# Designing a nanobody against Mucilaginibacter gamma-glutamylcyclotransferase

The target is gamma-glutamylcyclotransferase from Mucilaginibacter.

Target sequence: MEITNRFLFVYGTLLQPGNEFADYLNKHCKFINKGKVNGRLYDIGEYPGAVINNAEALFIHGGIFMMDEPEVILNIIDDYEGIGEAYDHPQEYTRELVNILTVNGAENCWMYLYNLPVSTYRQIISGDYMLYLNNAAK

Starting nanobody, numbered sequentially along the chain: QVQLVESGGGLVQAGGSLRLSCAASGISSAPRSMAWYRQDPGKQRALVARILVGGNTKYDDSVKGRFTISRDNAKNTVHLQMNSLKPEDTAVYYCNARLFGMIEGYWGQGTQVTVSS

The two are predicted to dock like this:
């Protein structure tokens, strides 16, 4: 049985306050909890890319949101991220269900994962994109 | 004060080619996406092609194989190479650029493409 999942884990530019997408998410989603997943975060070029790995000691940090209309919302984000049959391959991101850790246990969430080689990009060691942006502003 | 300026439109015979260009100014970094839309009289704008900052592309089915979108992230320009043009390609073509976090983005003023039979 496949049930449409309502949870979205956001770790990147969609978390930035004051942008149109952040406003859209705040209108159509409810913040549930902070979350994290084992993996590494990279600076792709003023936007981040996440690569998960269950054996990794580092974490990617973000927020879990419950979507009011997941099919509509995910279609909008997919197009923004370049995911869909009409986009050529290989695509920069994939969307996967990922087990996200919270203080209240684990939650399966949709997450956008980077799908191209990362060897040339700066790793964001903290795994926290908002913290990374704040430190770069100093 | 973001501005998008299109160029390269004009009159061409069916089977011919045109190359549209669009330059974005007033921005400090490459947009998340740049795109070409077209508008027939009395209709809403429709996507022709989109290219993301990372290079991935999307085309309307009616132009696939005939049109090629490309961008130069350092110059914040986008191009549309239009080959094998048909009279039904006649429209005003608009440049669109979405910065990171934008849904609608910025629009150019449009450039007329007219394909005669």
């Amino acid at each position: 049985m496949e049930i449409t999942n309502r949870f979205l884990f956001v770790y990147g530019t969609l978390l930035q306050p004051g942008n149109e997408f952040a406003d859209y998410l705040n209108k159509h989603c409810k913040f549930i909890n902070k979350g994290k997943v084992n993996g590494r975060l990279y600076d792709i070029g003023e936007y981040p890319g996440a690569v998960i790995n269950n054996a990794e000691a580092l974490f990617i940090h973000g927020g879990i949101f419950m979507m009011d209309e997941p099919e509509v919302i995910l279609n909008i984000i997919d197009d923004y991220e370049g995911i869909g049959e009409a986009y050529d391959h290989p695509q920069e991101y994939t969307r996967e269900l990922v087990n996200i850790l919270t203080v209240n246990g684990a939650e399966n969430c949709w997450m956008y994962l980077y799908n191209l080689p990362v060897s040339t990009y700066r790793q964001i060691i903290s795994g926290d994109y908002m913290l990374y942006l704040n430190n770069a502003a100093k | 004060q973001v501005q998008l300026v299109e160029s390269g439109g004009g009159l061409v015979q069916a089977g011919g080619s045109l190359r549209l260009s669009c330059a974005a100014s007033g921005i400090s970094s490459a947009p998340r996406s740049m795109a070409w839309y077209r508008q027939d009289p009395g209709k809403q704008r429709a996507l022709v092609a989109r290219i993301l900052v990372g290079g991935n592309t999307k085309y309307d089915d009616s132009v696939k194989g005939r049109f090629t979108i490309s961008r130069d992230n350092a110059k914040n320009t986008v191009h549309l190479q239009m080959n094998s043009l048909k009279p039904e390609d006649t429209a005003v073509y608009y440049c669109n650029a979405r910065l990171f976090g934008m849904i609608e983005g910025y629009w150019g003023q449009g450039t007329q493409v007219t394909v005669s039979s």

All structures and binding outcomes here are computed predictions, not assay results.

## CDR2 at target Tyr87

Predicted binding deteriorates after Leu52Asn. The original leucine rests against target Tyr87, whereas asparagine only grazes that ring and its surroundings. The salt bridge from binder Arg50 to target Asp79 also goes. A small polar amide is probably a poor replacement for a hydrocarbon surface against an aromatic ring.

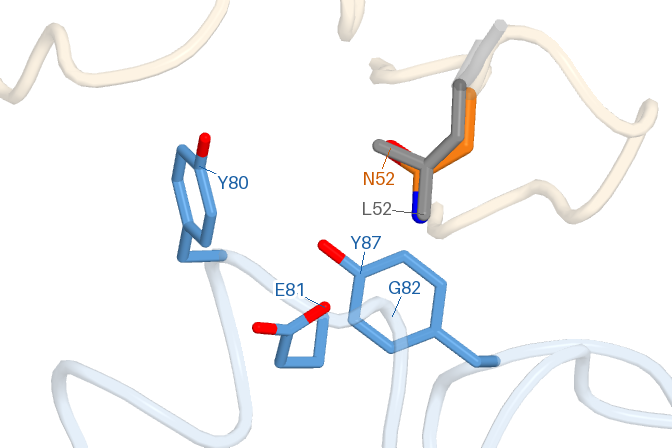
Leu52Asn near target Tyr80, Glu81, Gly82 and Tyr87, with the old side chain gray, the new one orange and target residues blue. Throughout, dashed lines are the polar contacts of just the one model drawn; the description keeps to bonds found in a majority of the models.

With Leu52Tyr installed, the nanobody is expected to be an inferior binder. Tyrosine retains contact with target Tyr87, reaches Glu81 and Gly82, and hydrogen-bonds to Tyr87 and the Asp79 backbone. However, binder Arg50 again loses its salt bridge, and binder Asn56 exchanges its bonds to target Asp88 for one to Gly82. Accommodating the ring may cost its neighbors more than it contributes.

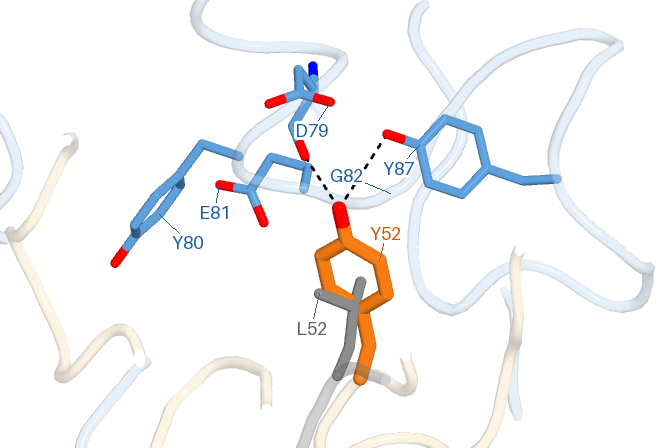
Leu52Tyr beside target Asp79, Glu81, Gly82 and Tyr87.

## CDR3 at target Tyr47

Versus the running best, still the starting design, Phe100Tyr is predicted to bind about equally well. Either ring lies against target Tyr47, and tyrosine also meets Glu46. That addition may be offset as binder Val53 and Asn56 lose contact with target Tyr47 and the Glu92 backbone, respectively. Phenylalanine stays.

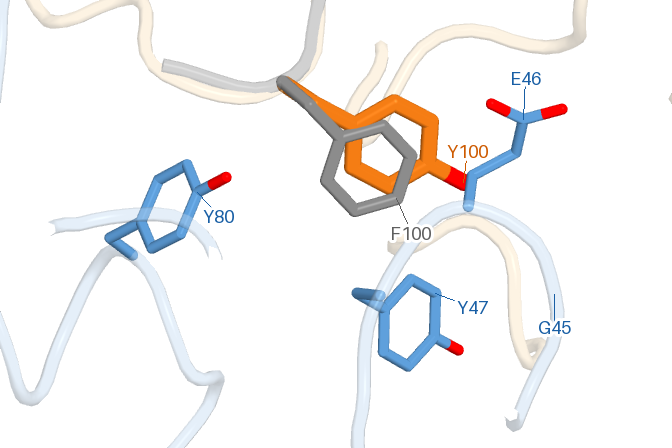
Phe100Tyr beside target Glu46, Tyr47 and Tyr80.

## Around target Glu81 and Glu92

With Arg32Asp+Asn56Arg in place, the binder is predicted to fall far below the running best. Originally, CDR1's Arg32 forms salt bridges with target Glu81 and Glu92, while CDR2's Asn56 hydrogen-bonds to target Asp88, Pro90 and Glu92. The variant cannot be placed reliably, so its contacts are unknown. Charge repulsion at the aspartate and loss of the asparagine's bonds are both plausible causes.

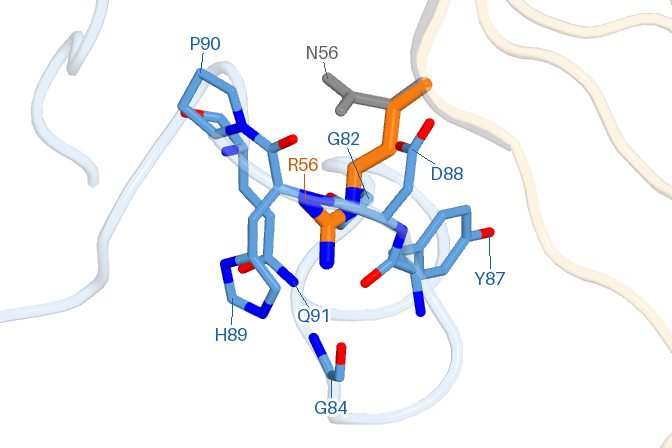
Asn56Arg, with the variant laid onto the earlier design's pose, near target Tyr87, Asp88 and Pro90.

The Arg32Lys variant gains predicted affinity and becomes the running best. Lysine keeps the contact with target Tyr80 and the Glu81 salt bridge, but gives up the Glu92 bridge and arginine's hydrogen bonds to the target backbone. Binder Leu52 now also touches target Glu81. The slimmer cation may fit more comfortably, though the contacts alone don't explain the gain.

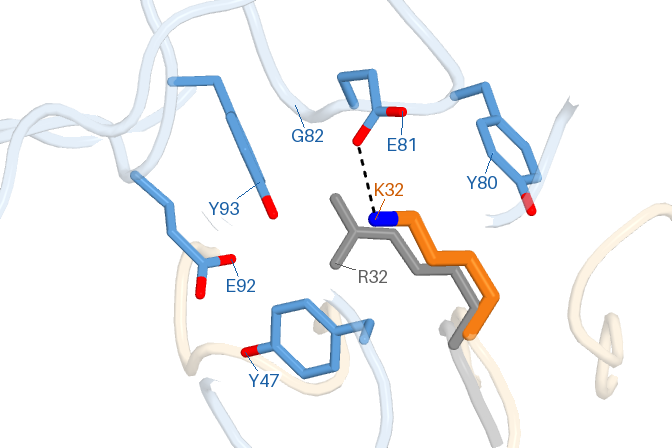
Arg32Lys among target Tyr80, Glu81 and Glu92.

Modelled binding worsens after Val53Asp+Gly54Ala in CDR2. Valine's contact with target Tyr47 gives way to a carboxylate close to target Glu92, while alanine, like glycine, hardly engages the target. Binder Lys32 gains a bridge to that glutamate, but Asn56 loses its bond to the glutamate's backbone. Like-charge repulsion is a reasonable suspect, although neither substitution is tested alone.

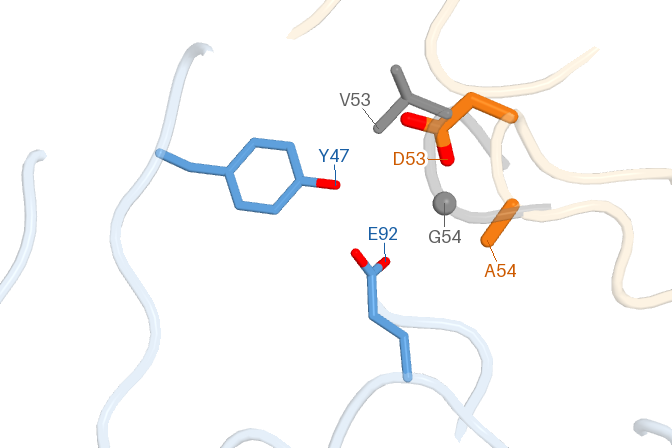
Val53Asp+Gly54Ala beside target Tyr47 and Glu92.

## The target's Asp88 loop and Glu20 helix

Lys58Leu+Gly101Arg is expected to make a poorer binder. CDR2's Lys58 pairs with target Asp79 and lies along Ala86 and Tyr87, while CDR3's Gly101 bonds backbone to backbone with target Glu20 and Phe21. The variant docks differently: leucine meets target Glu20, Phe21 and Tyr24, and arginine reaches target Tyr47, Tyr80, Glu81 and Tyr93. Losing a charge pair while crowding a close backbone contact may disfavor the original arrangement.

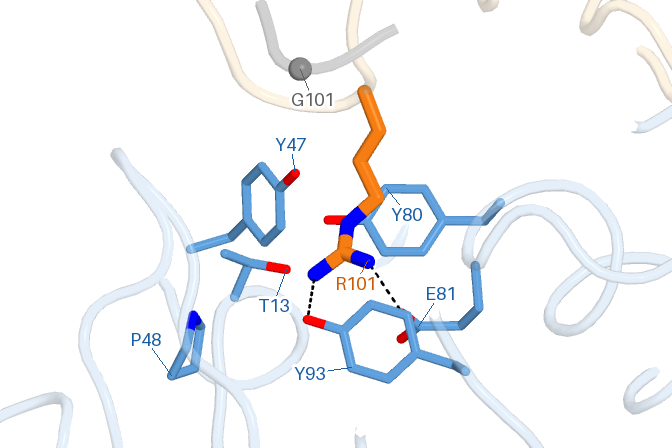
Gly101Arg, with the old binder laid onto the new pose, near target Tyr47, Tyr80, Glu81 and Tyr93.

Against the running best, Asn56Lys is predicted to be the weaker binder. Lysine leans on target Asp88 but retains only the Pro90 backbone bond from asparagine's network, and neighboring binder Thr57 loses its side-chain bond to target Asp88. A short amide can both donate and accept hydrogen bonds, which probably suits this loop better than a long cation does, despite the nearby acids.

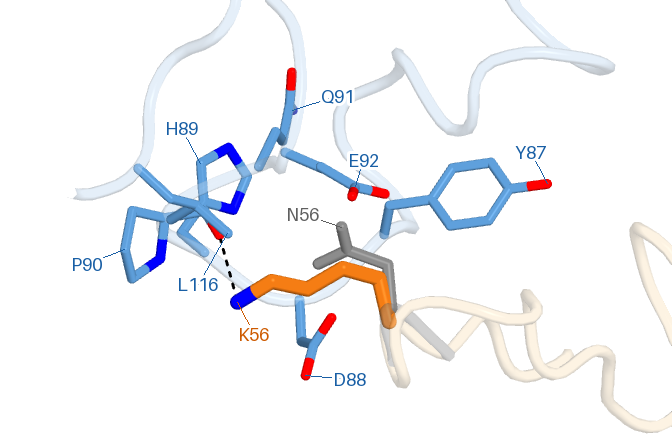
Asn56Lys beside target Asp88, Pro90, Gln91 and Glu92.

With Thr57Tyr+Leu99Glu in place, the nanobody is computed to outbind the running best, and both substitutions carry forward alongside Lys32. In CDR2, Tyr57 keeps the main-chain bonds to target Asp88 and replaces threonine's side-chain hydrogen bond with packing against that residue. CDR3 position 99 has no stable target contact before or after, although adjacent Arg98 loses its bridge to target Asp79. The ring is the more obvious contributor, but this pair cannot establish that.

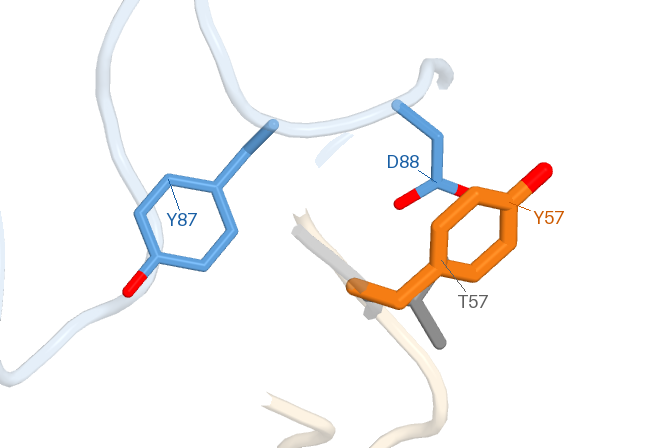
Thr57Tyr beside target Tyr87 and Asp88.

The Lys58Arg+Gly101Ser variant loses predicted affinity. Arginine reproduces lysine's contacts. Serine keeps the backbone bonds to target Glu20 and Phe21 and touches Asn19, but the bond to target Tyr80 passes to binder Phe100, and binder Glu104 loses its backbone bond to target Glu20. Even a small side chain may shift CDR3, though the arginine could share the blame.

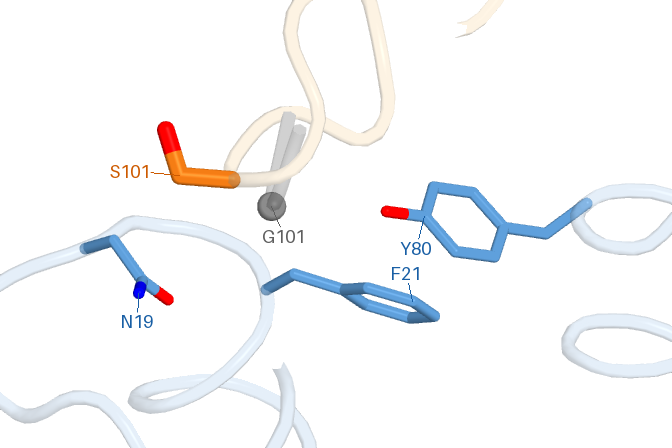
Gly101Ser beside target Asn19, Phe21 and Tyr80.

Predicted binding declines after the reversion Tyr57Thr. Threonine recovers its hydrogen bond to target Asp88, but the ring's packing disappears, as does binder Asn56's contact with target Gln91. Because binder Glu99 remains, this comparison isolates a benefit from tyrosine, probably through broader coverage of the loop. Tyr57 stays.

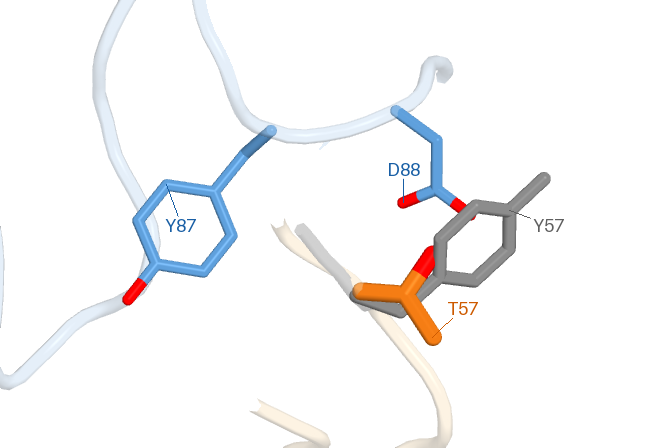
Tyr57Thr next to target Tyr87 and Asp88.

With Lys32Arg+Gly101Ser installed, the nanobody is expected to be a far inferior binder. Arginine regains its bridge to target Glu92 and its bonds to the Tyr80 and Glu81 backbone. Serine touches target Asn19 but lacks glycine's bonds to Phe21 and Tyr80, and binder Glu104 again lets go of target Glu20. Arginine has already compared unfavorably with lysine here, and a disturbed CDR3 plausibly adds to the cost.

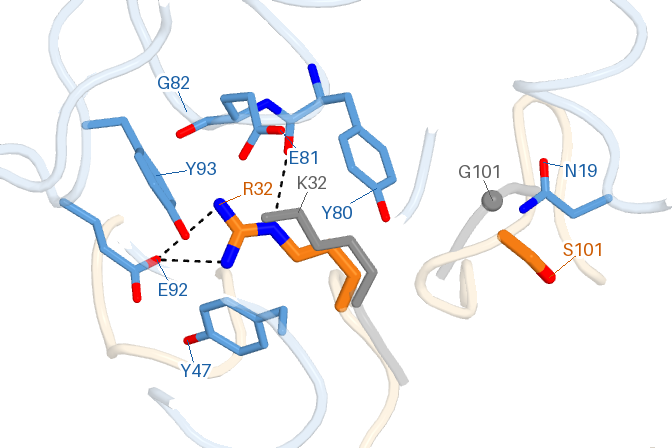
Lys32Arg+Gly101Ser with target Asn19, Tyr80, Glu81 and Glu92.

## CDR2 and CDR3 around target Tyr47 and Glu92

Versus the running best, Val53Leu+Arg98Pro is predicted to be much weaker. Leucine keeps valine's contact with target Tyr47 and adds Glu46, while position 98 only brushes the target either way. Farther along CDR3, Phe100 loses its packing against target Tyr47 and Gly101 its bond to target Glu20. Proline restricts the backbone and lacks an amide hydrogen, so it may reshape the loop, though the larger leucine could also displace the phenylalanine.

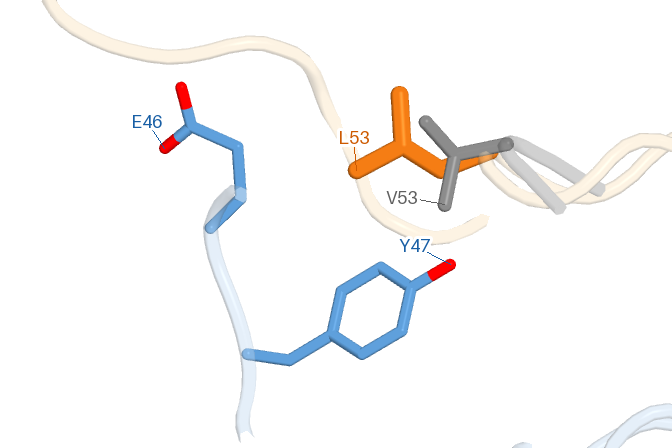
Val53Leu beside target Glu46 and Tyr47.

With Asn56Ser+Tyr59Ser in CDR2, the modelled binder underperforms the running best. Ser56 keeps only the bond to the target's Glu92 backbone, giving up Asp88, Pro90 and Gln91. Serine is probably too short to span that loop. Binder Tyr59 merely skims target Ala86, but removing it might affect the nanobody's own structure.

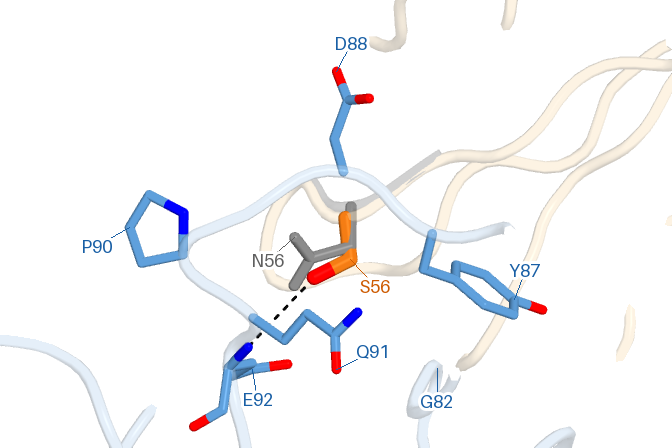
Asn56Ser among target Asp88, Pro90, Gln91 and Glu92.

The Gly54Ile+Phe100Trp variant loses computed affinity. Isoleucine settles against target Glu92, and tryptophan keeps target Tyr47 but drops phenylalanine's contact with Thr13. Binder Arg98 regains its bridge to target Asp79, yet binder Val53 loses target Tyr47 and binder Asn56 loses target Gln91 and Glu92. Added bulk at either site may push these neighbors out of position.

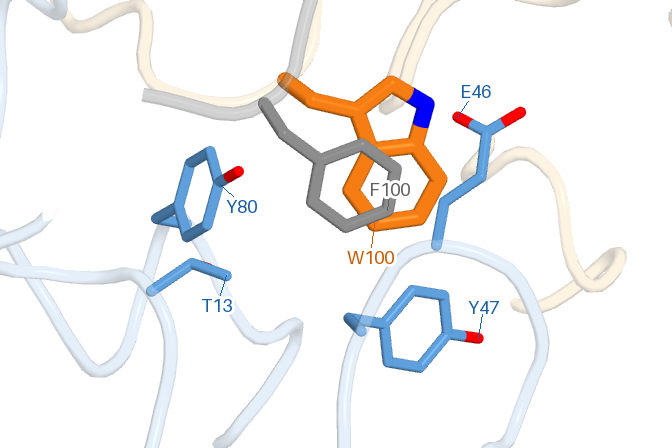
Phe100Trp among target Thr13, Glu46, Tyr47 and Tyr80.

## The whole interface

The best design overall is Arg32Lys+Thr57Tyr+Leu99Glu. It is predicted to bind better than the starting nanobody, with moderate confidence in its interface.

Final sequence: QVQLVESGGGLVQAGGSLRLSCAASGISSAPKSMAWYRQDPGKQRALVARILVGGNYKYDDSVKGRFTISRDNAKNTVHLQMNSLKPEDTAVYYCNAREFGMIEGYWGQGTQVTVSS

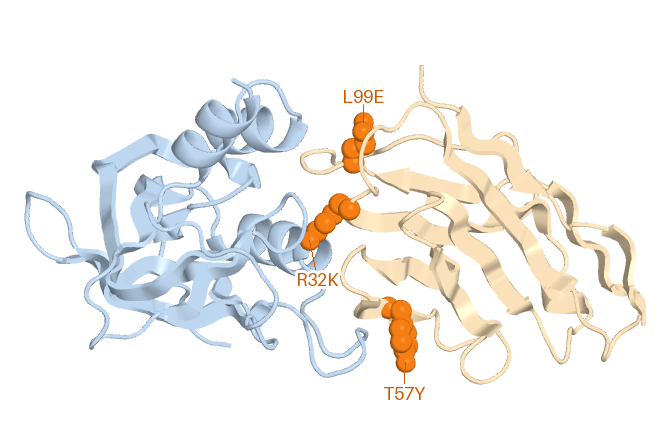
The final complex, with the target pale blue, the binder pale orange and the side chains from Arg32Lys+Thr57Tyr+Leu99Glu as orange spheres.

The predictions favor a binder that meets the target's acids with well-placed cations: lysine rather than arginine at 32 for target Glu81, with Arg50 and Lys58 retained for target Asp79. The target's Asp88 loop prefers the amide of binder Asn56 and the ring of Tyr57. Modest hydrophobic side chains at binder positions 52 and 53 cover target Tyr87 and Tyr47, and position 100 accepts phenylalanine or tyrosine. Binder Gly101, Ile103 and Glu104 hold the target's Glu20 helix through backbone bonds and isoleucine packing. Binder Glu99 has no separately demonstrated benefit.

The predictions argue against asparagine or tyrosine at binder position 52 and lysine or serine at 56. Less certainly, because the evidence comes from paired substitutions, they discourage acids at 32 or 53, proline at 98, and replacing the glycines at 54 or 101.